# A two-helix minibinder against a DUF86 protein

A tryptophan sits among the phenylalanine, leucine and valine side chains of a largely helical site, with charged residues around its rim. The target is a DUF86 domain-containing protein from Chloroflexota, possibly a single domain of it, and the binder is a 68-residue minibinder. Every structure and binding effect here comes from computation, not experiment.

Target sequence: MPHNEQAQSYLWDMREAAREITGFMRGIKFHEFEKNKMLRSAVERQLLIIGEAAVHISPQYRNQRPEIAWINLIGFRNVLAHEYGETLLNRVWLAATVSVPELLAGLLKLLPDDEK

Starting binder: MSEPARRALAIIFARIDALQDELRRRQESGSGDPEENRRILEAIRALAPLAKRVLDEAEEEERRERQQ

Computed backbone of the complex, before any changes:
Amino acid sequence: MPHNEQAQSYLWDMREAAREITGFMRGIKFHEFEKNKMLRSAVERQLLIIGEAAVHISPQYRNQRPEIAWINLIGFRNVLAHEYGETLLNRVWLAATVSVPELLAGLLKLLPDDEK
Amino acid sequence: MSEPARRALAIIFARIDALQDELRRRQESGSGDPEENRRILEAIRALAPLAKRVLDEAEEEERRERQQ
């Protein structure tokens, strides 16, 4: 099933980016995140990767997996393109600490084989 | 962003942070009733929409200011 194979590649990219964010954020408090522009930039890049990968997954596939908040994930691209300053910082923090852990949990159920 | 919005986010994020710390401590100790861990996750999920609403309103305010 070719389109399922395409979806798995994008899901894999999303899982790896989610894992990177989780690692970056381990033990990080909000005030540390607020002061560390390098960390924030790294997290933002991984969020962009997640959003771009999510867009490439077909709407049909996304509708079959409603446990993943596709609209929120795809929305990362718009947030990262148009928001800045304090609003962006808070939006990225919320994504990294709440949305990404939820996404990772869902992706682990979809991608039980991590050899690929 | 307005000062009331900033204060509201600080309160919400502090509560989320405390819940995340509690969950982390339970997972790292290897102890933990799965039901209690689930309750902590649900509390975090209940707080996230509040933070999102504050941020959505702040973005609308900024958009209106740019259109003046």
């Amino acid at each position: 099933m070719p389109h399922n194979e395409q979806a798995q590649s994008y899901l894999w990219d999303m899982r790896e980016a989610a894992r990177e964010i989780t690692g970056f954020m381990r033990g990080i408090k909000f005030h540390e995140f607020e002061k560390n522009k390098m960390l924030r930039s790294a997290v933002e890049r991984q969020l962009l990767i997640i959003g771009e990968a999510a867009v490439h997954i077909s709407p049909q596939y996304r509708n079959q997996r409603p446990e993943i908040a596709w609209i929120n994930l795809i929305g990362f691209r718009n947030v990262l393109a148009h928001e800045y300053g304090e609003t962006l910082l808070n939006r990225v923090w919320l994504a990294a600490t709440v949305s990404v852990p939820e996404l990772l949990a869902g992706l682990l159920k979809l991608l039980p084989d991590d050899e690929k | 962003m307005s000062e009331p919005a900033r204060r509201a986010l600080a309160i919400i994020f502090a509560r989320i942070d405390a819940l995340q710390d509690e969950l982390r401590r339970r997972q790292e100790s290897g102890s933990g009733d799965p039901e209690e861990n689930r309750r902590i996750l649900e509390a975090i999920r209940a707080l996230a929409p509040l933070a999102k609403r504050v941020l959505d309103e702040a973005e609308e305010e900024e958009r209106r200011e740019r259109q003046q």

The binder's first helix lays Phe13 against target Phe30, Asn90, Trp93 and Leu94. Its second helix runs past target Thr87, Arg91, Leu94 and Val98. Each candidate changes the template, meaning the best binder so far, and is compared with it.

## 1. Asp17→Glu

With Asp17→Glu, the binder is predicted to bind the target more readily. This first-helix position gives up a salt bridge with target Lys29, instead hydrogen bonding to the backbone of Phe30 and packing on Trp93. The extra methylene probably supplies the reach. Glu17 enters the template.

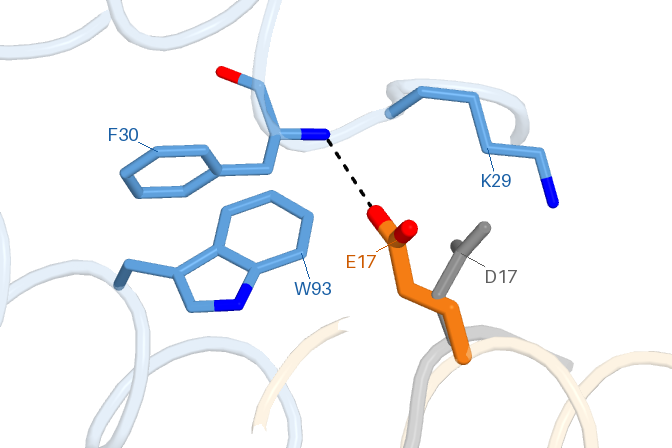
Asp17→Glu beside target Lys29, Phe30 and Trp93, with the old side chain gray, the new one orange and target residues blue. These views use one predicted model apiece and draw its polar contacts as dashes; the text follows the consensus of the predictions, so the two can differ.

## 2. Arg6→Ser and Ile16→Phe

The Arg6→Ser, Ile16→Phe mutant has greatly diminished predicted binding, and no reliable complex emerges. In the template, Arg6 forms a salt bridge with target Glu86, while Ile16 grazes Leu94 and Val98. Lost charge pairing or a crowding ring could be responsible. Both changes are dropped.

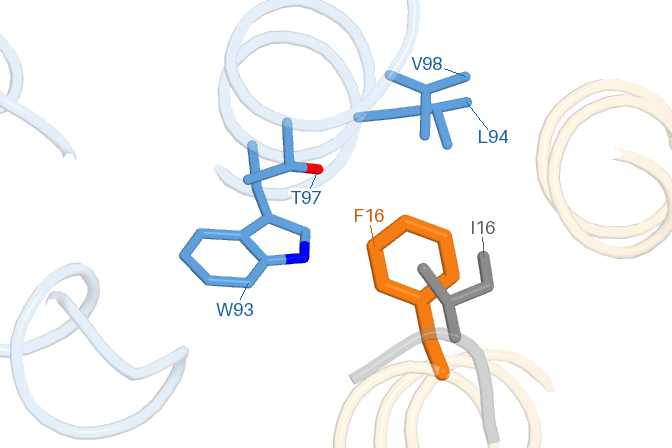
Ile16→Phe with target Trp93, Leu94, Thr97 and Val98.

## 3. Arg6→Asn and Asp56→Glu

For Arg6→Asn with Asp56→Glu, modelled binding is far weaker than the template's, with no dependable placement. Asparagine cannot replace Arg6's charge opposite target Glu86, and lengthening Asp56 may disturb its salt bridge with target Arg91. Losing Arg6 is common to this candidate and the previous one, though never tested alone. The template stands.

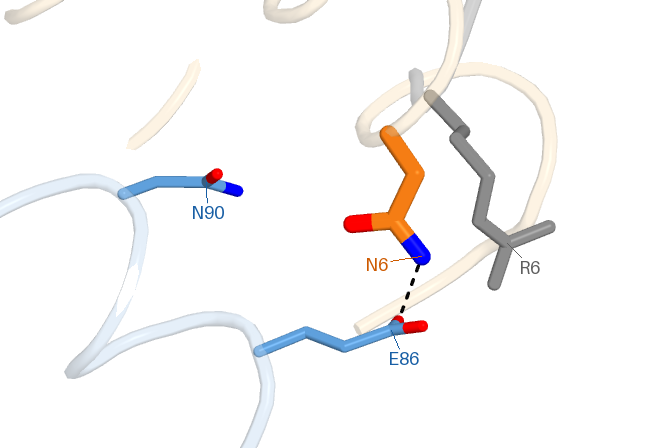
Arg6→Asn near target Glu86 and Asn90.

## 4. Ala51→Glu and Glu59→Pro

Ala51→Glu with Glu59→Pro sharply weakens predicted binding and leaves the arrangement uncertain. The first puts a charge where alanine meets hydrophobic target Leu94. The second removes a salt bridge partner of target Arg91 and may kink the second helix. Neither is kept.

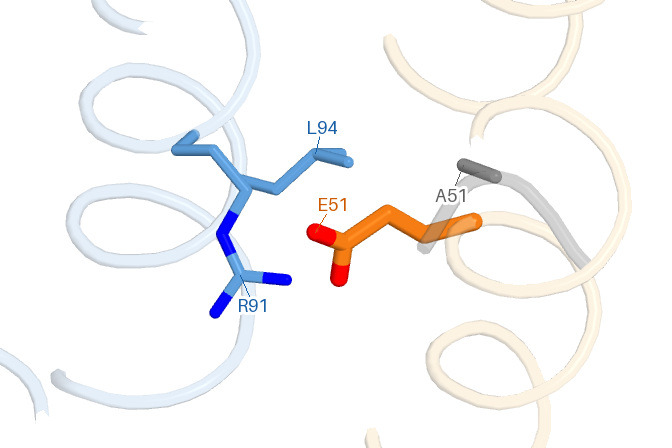
Ala51→Glu beside target Arg91 and Leu94.

## 5. Ala48→Trp and Lys52→Arg

Think of Ala48→Trp with Lys52→Arg as a large downgrade to computed binding, with no trustworthy pose. Ala48 only brushes target Leu94 and Val98, but an indole may not fit there. Arginine at 52 retains a positive charge that sat near target Arg91. The pair is discarded.

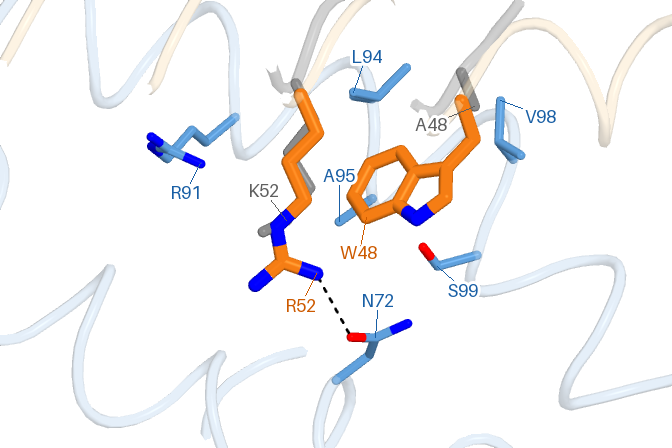
Ala48→Trp and Lys52→Arg with target residues including Arg91, Leu94, Val98 and Ser99.

## 6. Ile44→Gln and Leu55→Phe

Carrying Ile44→Gln and Leu55→Phe, the binder is expected to bind much less readily, and its position is unresolved. Ile44 had packed on target Val98, and Leu55 on Thr87, Asn90 and Arg91. Polarity at the first contact or bulk at the second could spoil the fit. The template is unchanged.

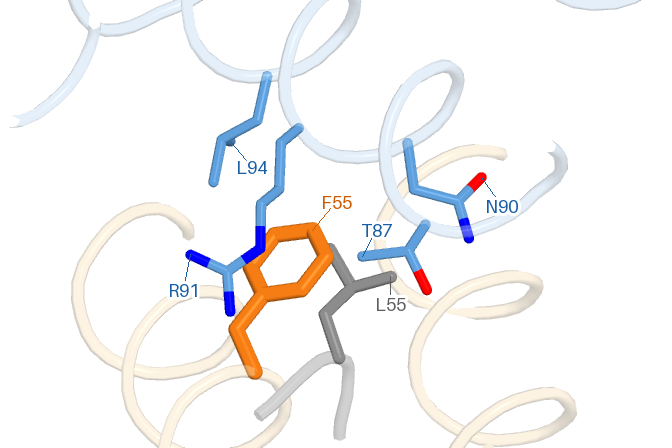
Leu55→Phe among target Thr87, Asn90, Arg91 and Leu94.

## 7. Gln20→Asn and Ala51→Val

In the Gln20→Asn, Ala51→Val mutant, predicted binding is strongly diminished. Yet Asn20 keeps the hydrogen bond to the backbone of target Thr97, and Val51 still packs on Leu94. Binder Leu55 loses target Thr87 while other packing appears, so the contacts do not explain so large a drop. Both changes are left behind.

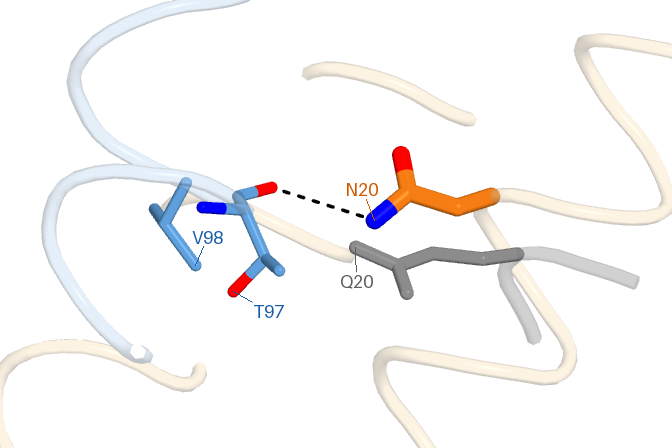
Gln20→Asn near target Thr97 and Val98.

## 8. Phe13→Met and Ala51→Lys

The Phe13→Met, Ala51→Lys variant has far weaker computed binding than the template, and no credible complex. Methionine replaces the ring lying against target Phe30, Asn90 and Trp93, while lysine brings length and charge to target Leu94. Each enlargement of Ala51 so far accompanies a large loss, suggesting limited room, although each has a partner change. Neither is adopted.

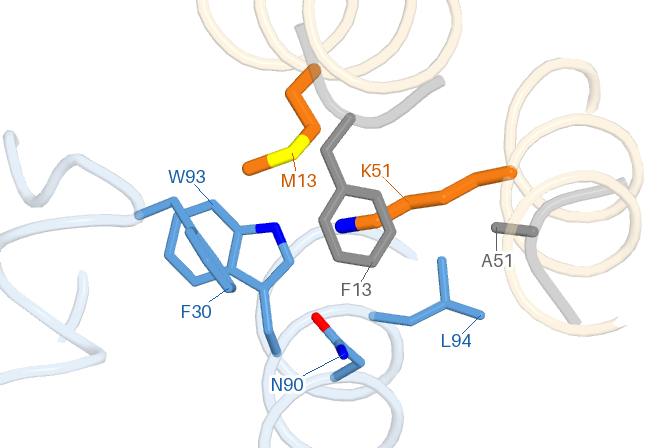
Phe13→Met and Ala51→Lys with target Phe30, Asn90, Trp93 and Leu94.

## 9. Leu9→Gln and Glu17→Ser

Leu9→Gln with Glu17→Ser severely weakens modelled binding, leaving the docking in doubt. Glutamine makes the contact with target Asn90 more polar, and serine is probably too short to reach target Phe30 and Trp93 as Glu17 does. The template stays.

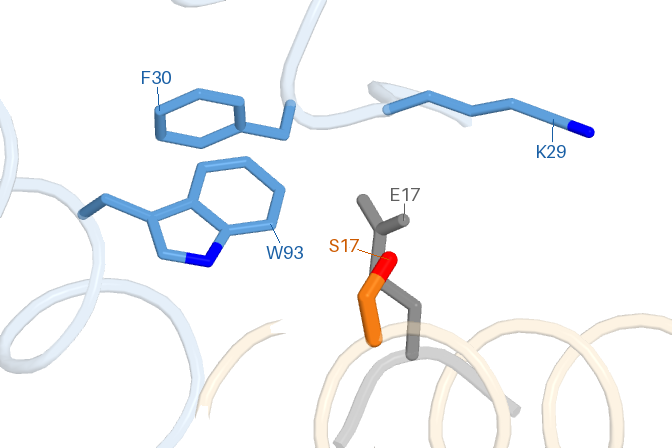
Glu17→Ser beside target Lys29, Phe30 and Trp93.

## 10. Leu55→Thr

Leu55→Thr amounts to a plain downgrade in predicted binding. Threonine still touches target Thr87 and Arg91, but loses the packing on Asn90 and the backbone hydrogen bond to Arg91. Binder Leu9 also loses Asn90, and new packing elsewhere does not compensate. Leucine probably fills this space better and suits a helix better, and it stays.

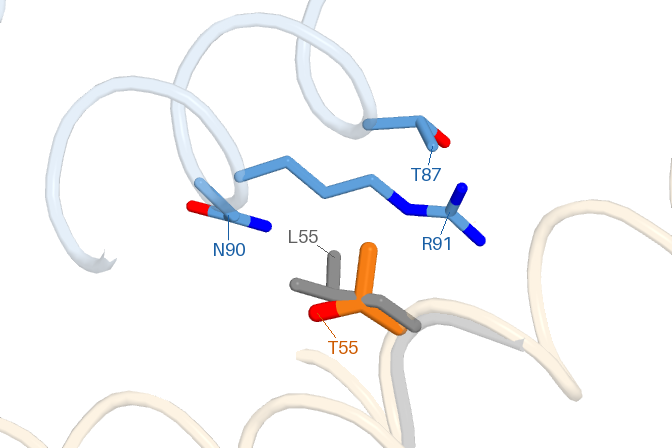
Leu55→Thr against target Thr87, Asn90 and Arg91.

## 11. Leu9→Ile and Lys52→Leu

Given Leu9→Ile and Lys52→Leu, the binder is predicted to bind more readily. Leu52 removes a positive charge from beside target Arg91 and packs on Leu94, while Ile9 makes only light contact with target Asn90. Trading repulsion for hydrophobic packing is the likelier cause, but neither change is isolated. Both join the template.

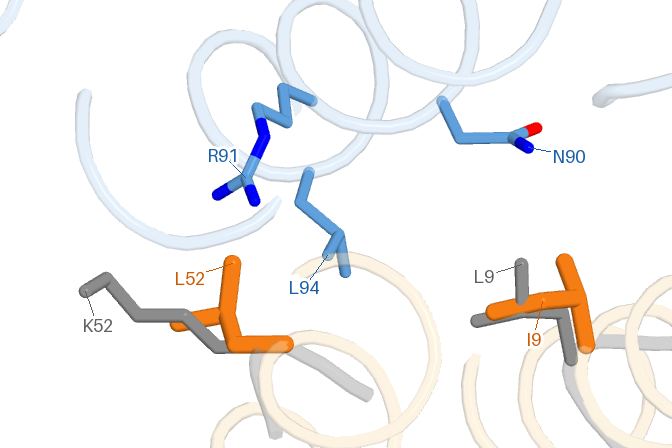
Lys52→Leu and Leu9→Ile with target Asn90, Arg91 and Leu94.

## 12. Ala48→Gln

In the Ala48→Gln mutant, computed binding is essentially preserved. Glutamine packs on target Val98 and hydrogen bonds to Ser99, where alanine made only glancing contacts. The cost of ordering and desolvating a flexible amide may offset those gains. The template retains Ala48.

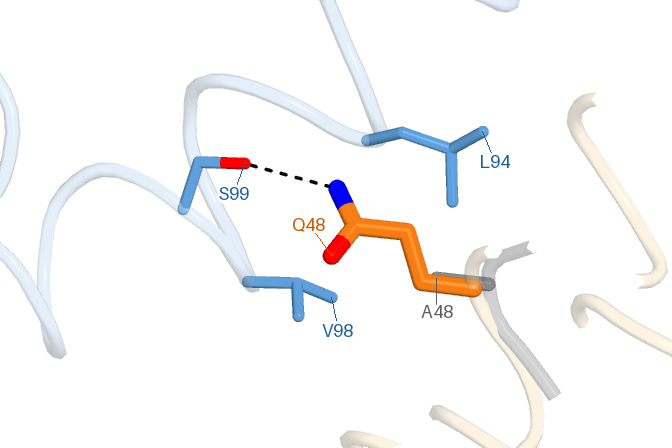
Ala48→Gln near target Leu94, Val98 and Ser99.

## 13. Phe13→Arg and Val54→Ile

For Phe13→Arg with Val54→Ile, predicted binding is stronger than the template's. Arg13 keeps the packing on target Phe30 and Trp93, gives up Leu94, and hydrogen bonds to Asn90. Arginine suits aromatic neighbors and can also donate to an amide, which phenylalanine cannot.

Position 54 has no persistent target contact before or after, but could act through the binder's fold, so the credit is unassigned. Binder Glu59 loses its salt bridge with target Arg91. Both changes are carried forward.

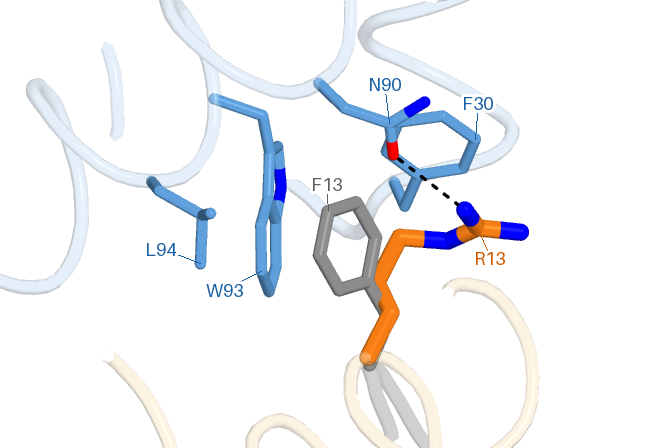
Phe13→Arg among target Phe30, Asn90, Trp93 and Leu94.

## 14. Glu3→Pro and Ala51→Gly

Glu3→Pro with Ala51→Gly has little effect on modelled binding. Position 3, at the start of the first helix, makes no lasting target contact. Position 51 now only skims target Leu94 as either alanine or glycine, so its methyl seems dispensable. The template is retained.

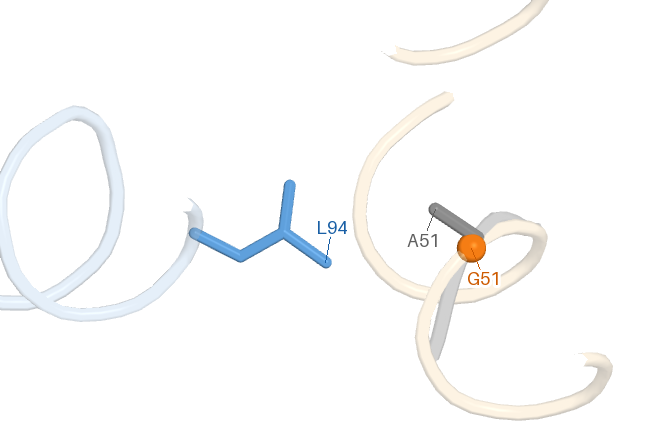
Ala51→Gly beside target Leu94.

## 15. Ile16→Tyr and Leu52→Gln

Think of Ile16→Tyr with Leu52→Gln as a major downgrade to expected binding. Tyr16 packs more fully on target Leu94 and Val98, while Gln52 trades packing on Leu94 for a hydrogen bond to Arg91. Losing the leucine may be costly, or the ring may strain the fit, as is also possible with Phe16. Both are dropped.

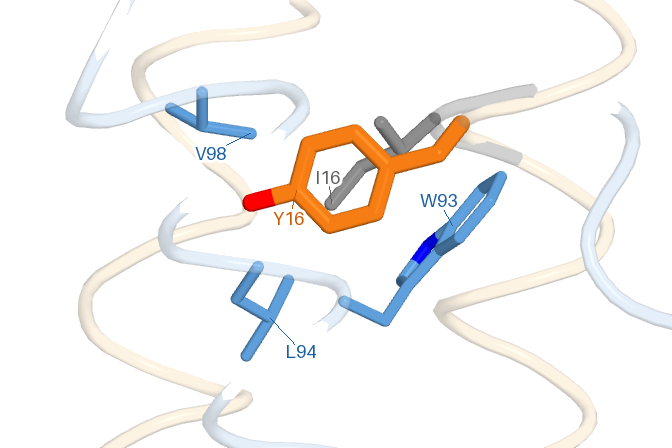
Ile16→Tyr with target Trp93, Leu94 and Val98.

## 16. Gln27→Arg and Glu57→Asp

With Gln27→Arg and Glu57→Asp, the binder is predicted to bind about as before. Neither position holds a target contact, and an added hydrogen bond from binder Gln20 to target Thr97 brings no evident benefit. Neither change is kept.

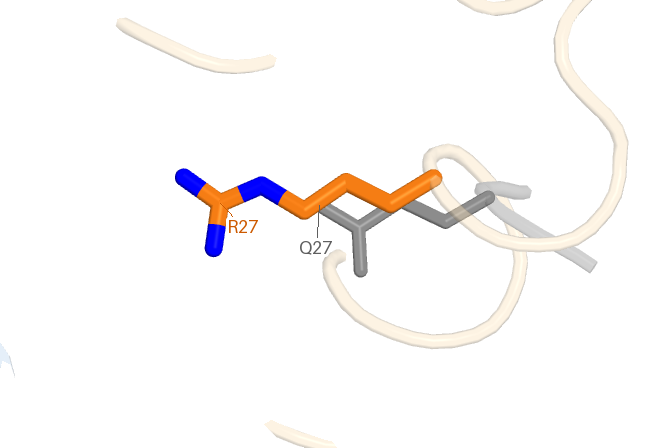
Gln27→Arg, with no target residue close enough to draw.

## 17. Arg53→Lys

The Arg53→Lys mutant shows preserved binding in the prediction. This second-helix position keeps its charge and engages the target with neither side chain, which probably explains the tolerance. Arg53 remains.

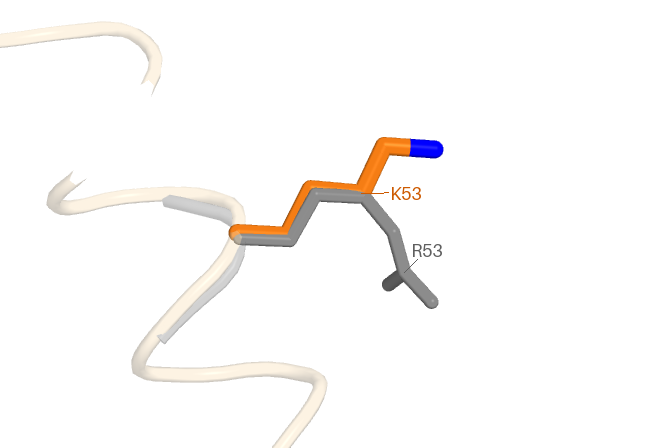
Arg53→Lys, with no target residue within drawing range.

## 18. Ala51→Gly and Glu57→Asp

The Ala51→Gly, Glu57→Asp variant has computed binding on par with the template's. Gly51 again just brushes target Leu94, and Asp57 has no stable target contact, consistent with their earlier appearances. The template stands.

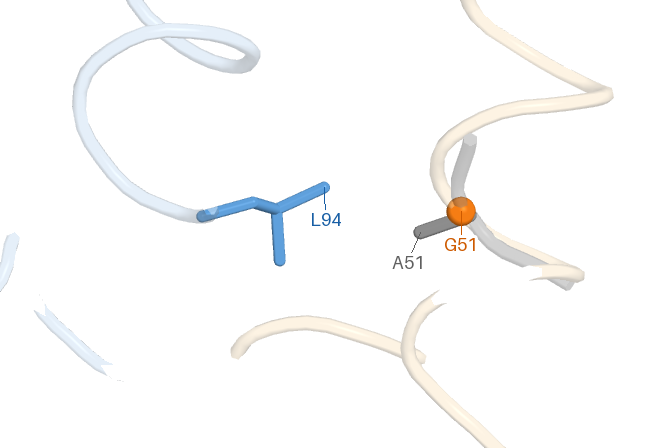
Ala51→Gly next to target Leu94.

## The resulting design

The best design is candidate 13, which carries Leu9→Ile, Phe13→Arg, Asp17→Glu, Lys52→Leu and Val54→Ile. Its predicted binding is far better than the starting binder's, and its interface is modelled with confidence.

Final binder: MSEPARRAIAIIRARIEALQDELRRRQESGSGDPEENRRILEAIRALAPLALRILDEAEEEERRERQQ

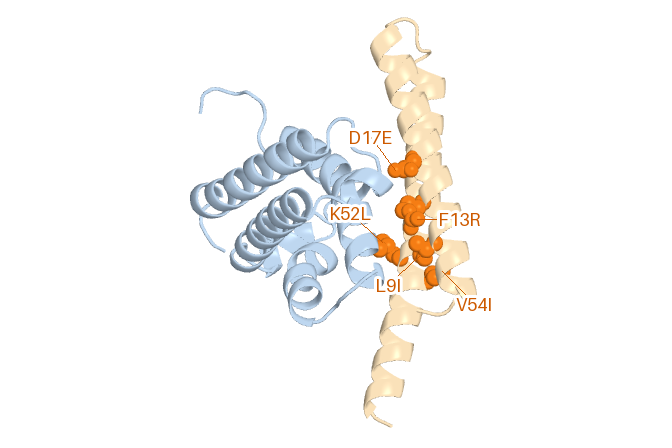
The final complex, with the target pale blue, the binder pale orange and side chains that differ from the start as orange spheres.

## What this target wants

On the first helix, the predictions favor long side chains that both pack and hydrogen bond around target Phe30 and Trp93. Glutamate at binder position 17 has the most direct support, with arginine at 13 reaching target Asn90.

Along the target's hydrophobic stretch, they favor moderate aliphatic side chains: binder Ile44 on Val98, Leu52 on Leu94, and Leu55 against Thr87, Asn90 and Arg91. At the rim, the favored design pairs binder Arg6, Asp21, Arg45 and Asp56 with target Glu86, Lys29, Glu102 and Arg91, respectively.

The predictions argue against threonine at binder position 55. More tentatively, since the evidence comes from paired changes, they disfavor losing Arg6, aromatic rings at 16, 48 or 55, anything larger than alanine at 51, a positive or polar residue at 52, and proline at 59. The changes tried at positions 3, 27, 53 and 57 matter little, and extra contacts alone do not ensure better predicted binding.